A tyrosine that lies against the binder's last helix, offering both an aromatic face and a hydroxyl group, is the landmark of this site. It belongs to an ECF-subfamily RNA polymerase sigma-24 subunit from Microthrixaceae, and it shares the site with hydrophobic patches and several arginines.

Target sequence: MDPELAAQSDAALVVAVGRYDEGALRELYRRHGDAVYGLANRVICDRHIAEEVLQDTFVRLWNSPEKFDSERGTLRTYLLRMTHGRSVDRIRSEQARRNREERYEVDLATTRPSADIEREAWEMIRSSNIRDALEELSTSERDAIVLAYFGGRTYREVAEQLSIPEGTAKSRIRLGLAKLASHLEAAGLGVQT

Starting minibinder, 80 residues in four helices: SLKELRDIYSAFSSVIVKLVDALNAGDEERVRQTIRDHFKSEAFSLFVRYSKSDEVDGDEEAWDVFMEIIELFIIIMYLQ

All structures and binding effects here come from computation, and only experiments could confirm them. Each mutant is built on the best binder so far, called the template, and compared with it.

What does p.Val20Phe + p.Ser51Glu do to the starting design? It scores far below the template. In the template, binder Val20 rests against target Ala35 and Arg76, while binder Ser51 touches target Ala178 and hydrogen-bonds through its backbone to Arg174. The mutant cannot be placed reliably, so crowding by either larger side chain is only a guess.

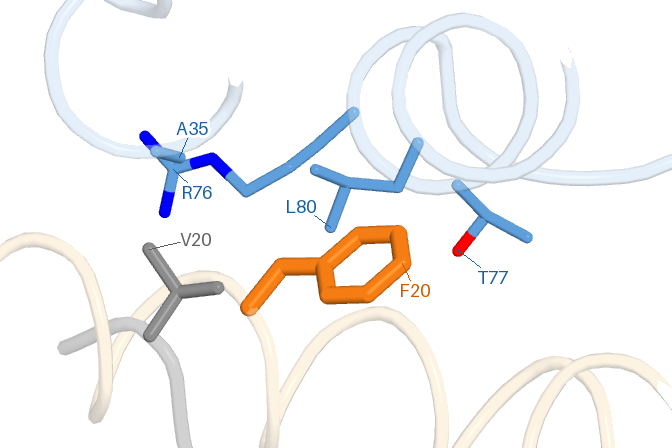
Close-up of p.Val20Phe laid onto the template's pose, with the old side chain gray, the new one orange, and target Ala35, Arg76, Thr77 and Leu80 blue. In every panel, a dashed line is a polar contact in that particular model; the text goes by what most predictions agree on, which may be fewer bonds.

How does p.Ser51Gln + p.Phe73Asp fare? The modelled interface deteriorates sharply. Binder Gln51 keeps the backbone bond and adds contact with target Leu177. However, binder Phe73 lies against target Leu177, Ala181 and Leu184, whereas aspartate only grazes Tyr149, the landmark tyrosine. Replacing a ring with a charge beside this hydrophobic patch is probably costly.

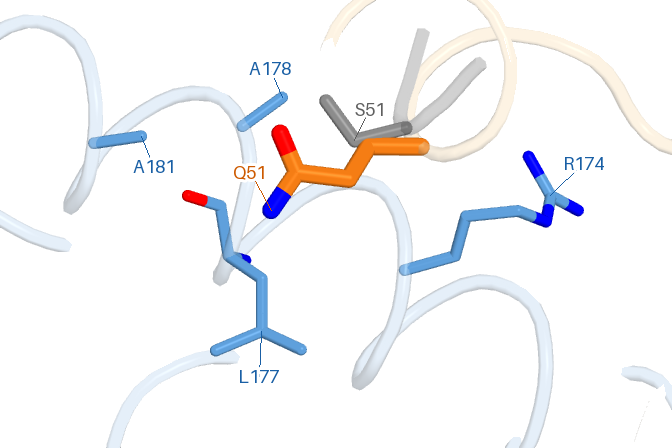
The p.Ser51Gln mutation beside target Arg174, Leu177, Ala178 and Ala181.

What about p.Phe39Gln + p.Ser51Gln? This is a predicted loss. Binder Phe39 covers target Leu184, Glu185 and Leu189; glutamine bonds to the Leu184 backbone but gives up packing against both leucines. Binder Gln51 again adds hydrogen bonding. The new polar contacts apparently fail to repay the lost hydrophobic ones, although Gln51 may carry its own cost.

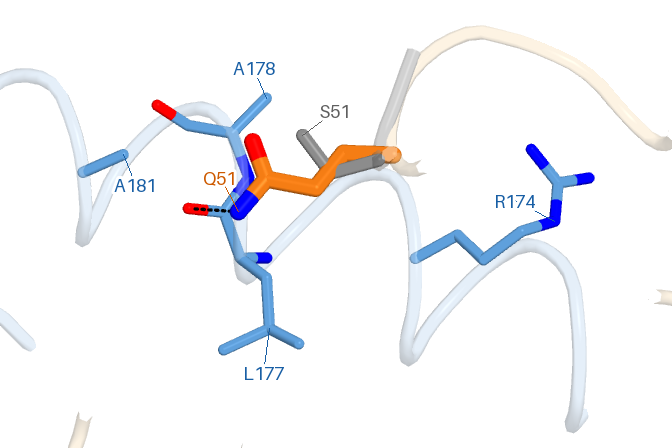
Target Arg174, Leu177, Ala178 and Ala181 around p.Ser51Gln.

Where does p.Asp21Leu + p.Ile70Asn land? It scores about level with the template, which stays. Binder position 21 loses its salt bridge to target Arg76. Binder Asn70 preserves isoleucine's contacts with target Tyr149 and Leu177 and adds a hydrogen bond to the tyrosine. The effects may cancel, or both may be small.

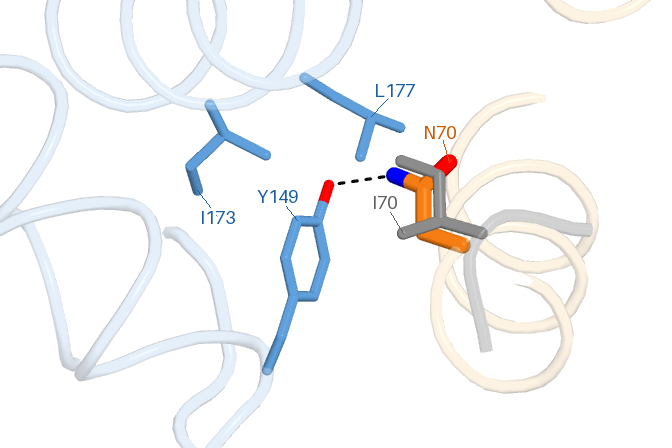
The p.Ile70Asn mutation with target Tyr149, Ile173 and Leu177.

What follows from p.Val20Trp + p.Trp63Asp? The modelled interaction gets weaker. Binder Trp20 reaches target Asp34, Ala35 and Gly38 but leaves Arg76, which also loses its bridge to binder Asp21. At binder position 63, a broad ring against target Tyr155 and Lys170 gives way to a salt bridge with Lys170, which may be a poor substitute for so much buried surface.

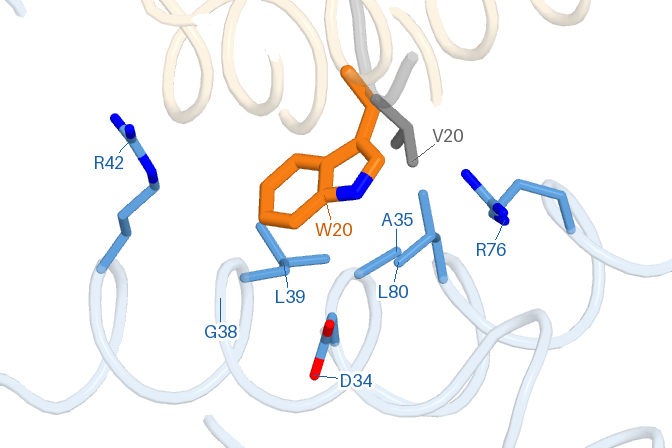
The p.Val20Trp mutation among target residues including Asp34, Ala35, Gly38 and Arg76.

How does the interface respond to p.Glu60Lys + p.Glu71Gly? The mutant scores below the template. Binder Glu60 pairs with target Arg156, and lysine finds no lasting partner in its place. Binder Glu71 bridges to target Arg81 and hydrogen-bonds to His84, both beyond glycine's reach. Removing acids from opposite a basic surface is the likely problem.

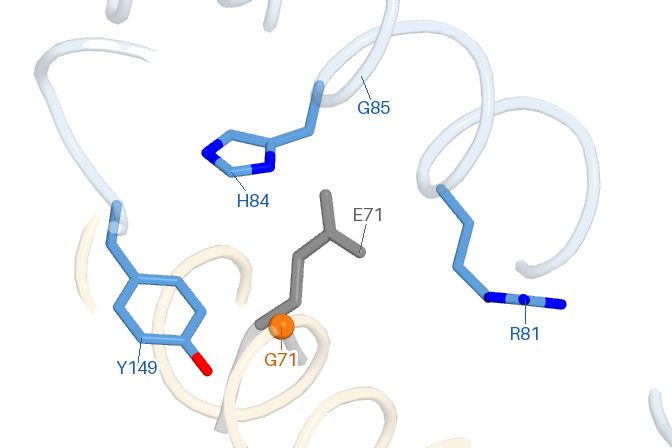
The p.Glu71Gly mutation near target Arg81, His84, Gly85 and Tyr149.

What is the effect of p.Ser13Glu + p.Ser51Ala? The prediction hardly moves, and the template is kept. Binder Glu13 extends serine's contact with target Thr77 to Gly73 and Thr74, hydrogen-bonding to both threonines. Binder Ala51 retains the bond to target Arg174, which needs only the backbone. The contacts do not explain why the extra bonds bring no net benefit.

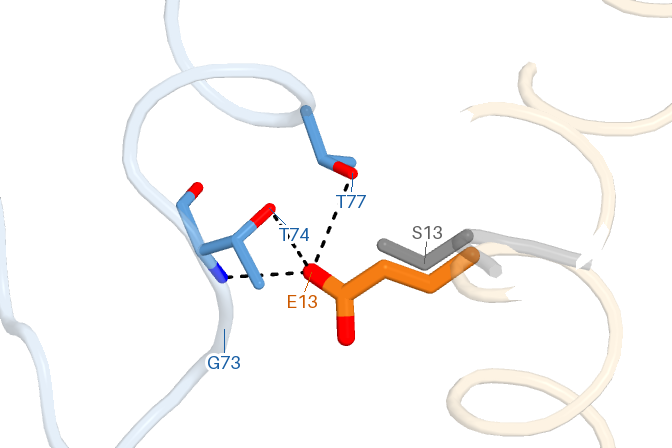
Target Gly73, Thr74 and Thr77 beside p.Ser13Glu.

How does p.Trp63Ser + p.Ile74Met compare? It brings a large predicted loss. Binder Ser63 merely brushes target Lys170 and abandons Tyr155. Binder Met74 keeps isoleucine's packing against target Tyr149 and Phe150 and also reaches Leu177. Since both mutants lacking Trp63 score lower, the missing ring is a reasonable suspect, though neither isolates it.

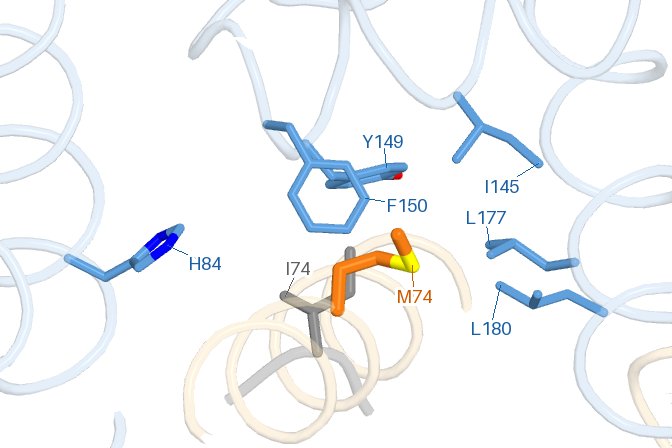
The p.Ile74Met mutation with target residues including Tyr149, Phe150 and Leu177.

What happens with p.Val20Lys + p.Leu79Pro? The mutant falls far below the template. No dependable bound arrangement emerges, so only the old contacts offer clues: binder Val20 on target Ala35 and Arg76, and binder Leu79 on target Leu39. Lysine could repel the arginine, and proline could distort the end of the fourth helix.

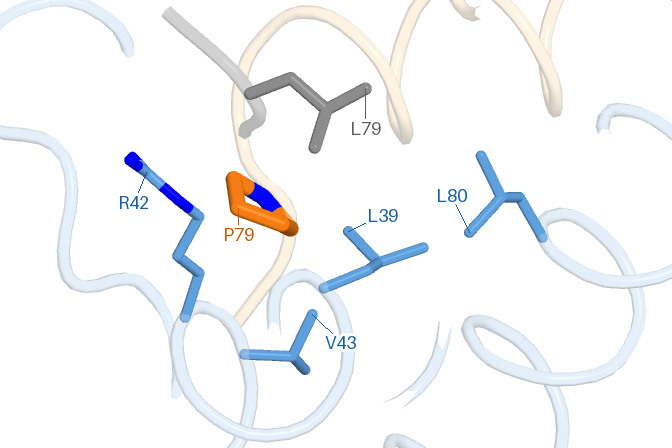
The p.Leu79Pro mutation laid onto the template's pose, with target Leu39, Arg42, Val43 and Leu80.

Where does p.Val17Met + p.Ile70Gly stand? The modelled interface improves, and this mutant becomes the template. Binder Met17 settles against target Thr74, which valine scarcely reaches. Binder Gly70 gives up most contact with target Tyr149 and Leu177, but binder Glu71 now meets that tyrosine, and binder Phe73 moves from target Leu177 to Leu180. Less bulk may let the helix seat differently, although either mutation could account for the gain.

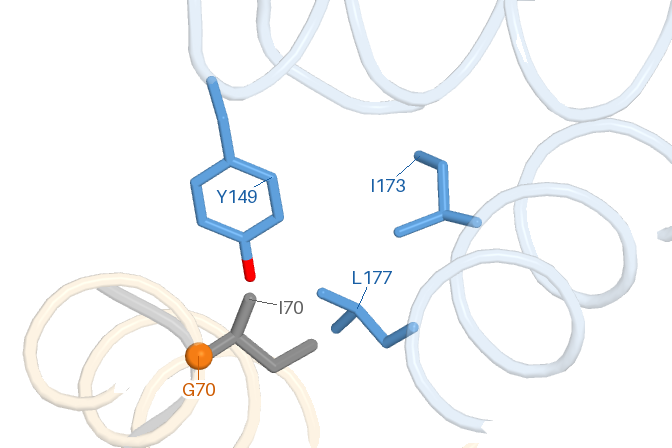
The p.Ile70Gly mutation facing target Tyr149, Ile173 and Leu177.

What does p.Arg36Lys + p.Phe39Arg do to this template? It scores much the same and is not carried forward. Binder position 36 loses its contact with target Leu189. Binder Arg39 covers less than phenylalanine does, but it packs against target Leu184 and bonds to its backbone. Arginine's long stem may preserve some leucine packing that the earlier glutamine lacks.

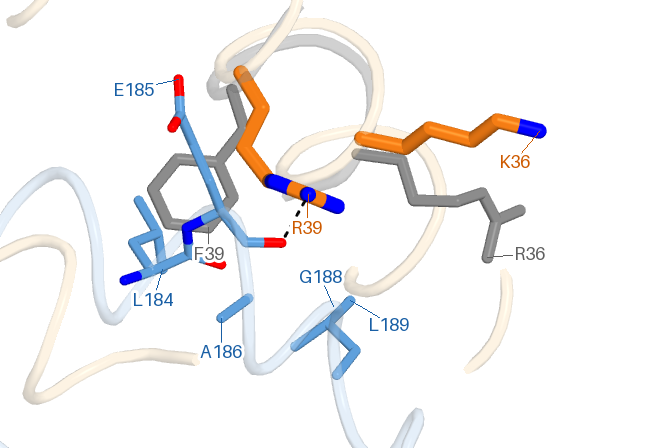
The p.Arg36Lys + p.Phe39Arg pair near target residues including Leu184, Glu185 and Leu189.

How does p.Glu60Met + p.Gly70Tyr turn out? The predicted loss is large, and the binder's placement becomes uncertain. In the template, binder Glu60 hydrogen-bonds to target Tyr155 and pairs with Arg156, roles that methionine is unsuited to fill. A tyrosine at binder position 70 might also collide with target Tyr149 and Leu177, where isoleucine, asparagine and glycine all fit.

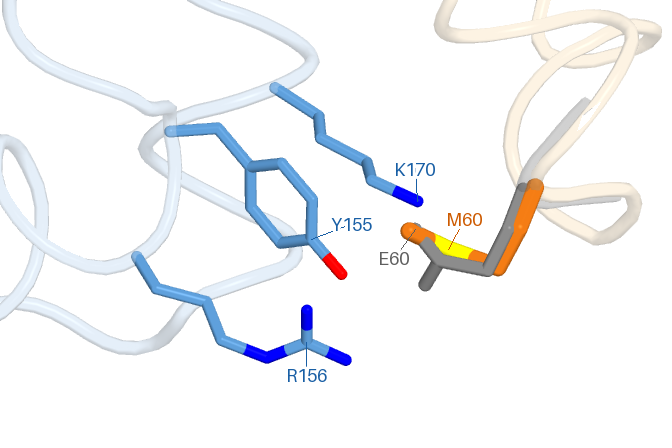
The p.Glu60Met mutation laid onto the template's pose, with target Tyr155, Arg156 and Lys170.

And p.Asp21Leu + p.Glu71Met? The modelled interaction gets weaker. Binder Leu21 again forfeits the bridge to target Arg76. Binder Met71 lies against target Arg81, His84 and Tyr149, but without glutamate's salt bridge and hydrogen bond. Together with the earlier glycine mutant, this suggests that position 71 needs its carboxylate as well as its length, though both tests include another mutation.

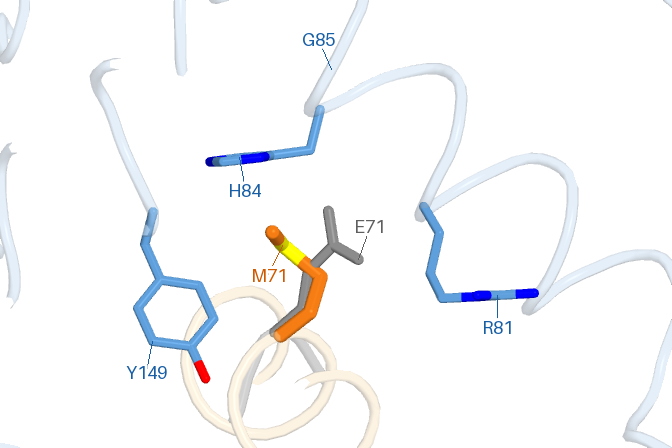
Target Arg81, His84, Gly85 and Tyr149 around p.Glu71Met.

What comes of p.Ser13Glu + p.Met17Asp? It scores above the template and replaces it. Binder Glu13 keeps serine's hydrogen bonds to target Thr74 and Thr77, adding a bond to the Thr74 backbone and packing against Gly73 and Thr74. Binder Asp17 trades methionine's contact with target Thr74 for a salt bridge to Arg76. Glu13 brings no net gain in its earlier pairing, so Asp17 or the combination may matter, but the backgrounds differ.

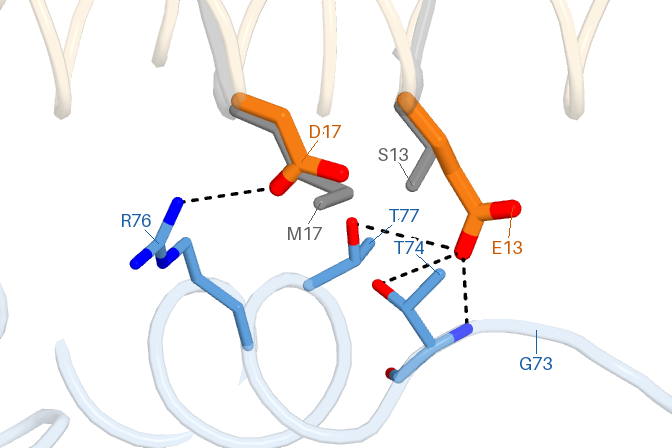
The p.Ser13Glu + p.Met17Asp pair with target Gly73, Thr74, Arg76 and Thr77.

How does p.Asp17Glu + p.Met67Leu score? It is essentially tied with the template, which stays. Binder Glu17 still bridges to target Arg76. Binder Leu67 keeps the backbone bond and packing with target Tyr149, while losing methionine's contact with Ile173. Both mutations conserve side-chain character, which plausibly explains the tolerance.

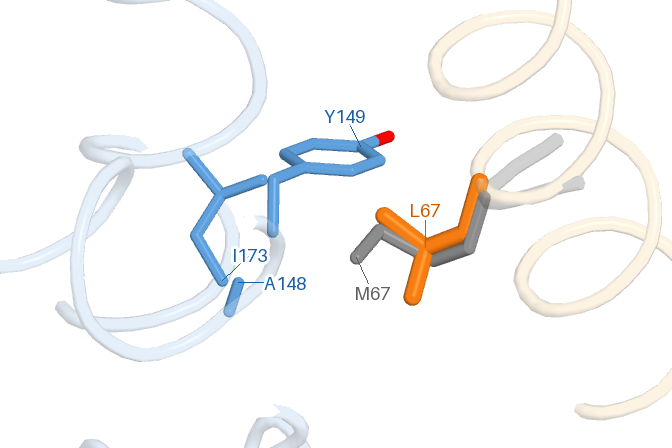
The p.Met67Leu mutation beside target Ala148, Tyr149 and Ile173.

The best design overall is p.Ser13Glu + p.Val17Asp + p.Ile70Gly relative to the start. It scores far above the starting design, and its interface is predicted with confidence.

Its sequence: SLKELRDIYSAFESVIDKLVDALNAGDEERVRQTIRDHFKSEAFSLFVRYSKSDEVDGDEEAWDVFMEIGELFIIIMYLQ

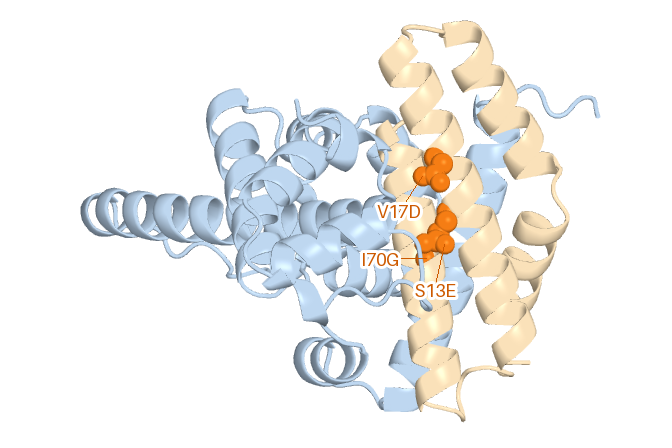
The whole final complex, with the target pale blue, the binder pale orange and the side chains that differ from the start as orange spheres.

The predictions favor a binder that meets this target's basic residues with acids. Binder Asp17 (or glutamate) and Asp21 face target Arg76, binder Asp57 faces target Arg174, binder Glu60 faces target Arg156 and Lys170, and binder Glu68 and Glu71 face target Arg81. Binder Glu13 adds hydrogen bonds to target Thr74 and Thr77.

They also favor broad hydrophobic contact along the fourth helix, with binder Trp63 against target Tyr155 and Lys170, methionine or leucine at binder position 67 against target Tyr149, and binder Phe73 against target Leu180, Ala181 and Leu184. Binder Ile74, Ile75 and Tyr78 extend this surface, although their individual worth is untested. Binder position 70 is glycine in the best design, and position 39 seems to suit a side chain that can pack against target Leu184.

Because the mutations come in pairs, the cautions are inferences. The predictions argue against shrinking the binder's rings at 63 and 73, removing its acids at 60 and 71, placing large side chains at 20 or 51 or an aromatic ring at 70, and putting proline at 79.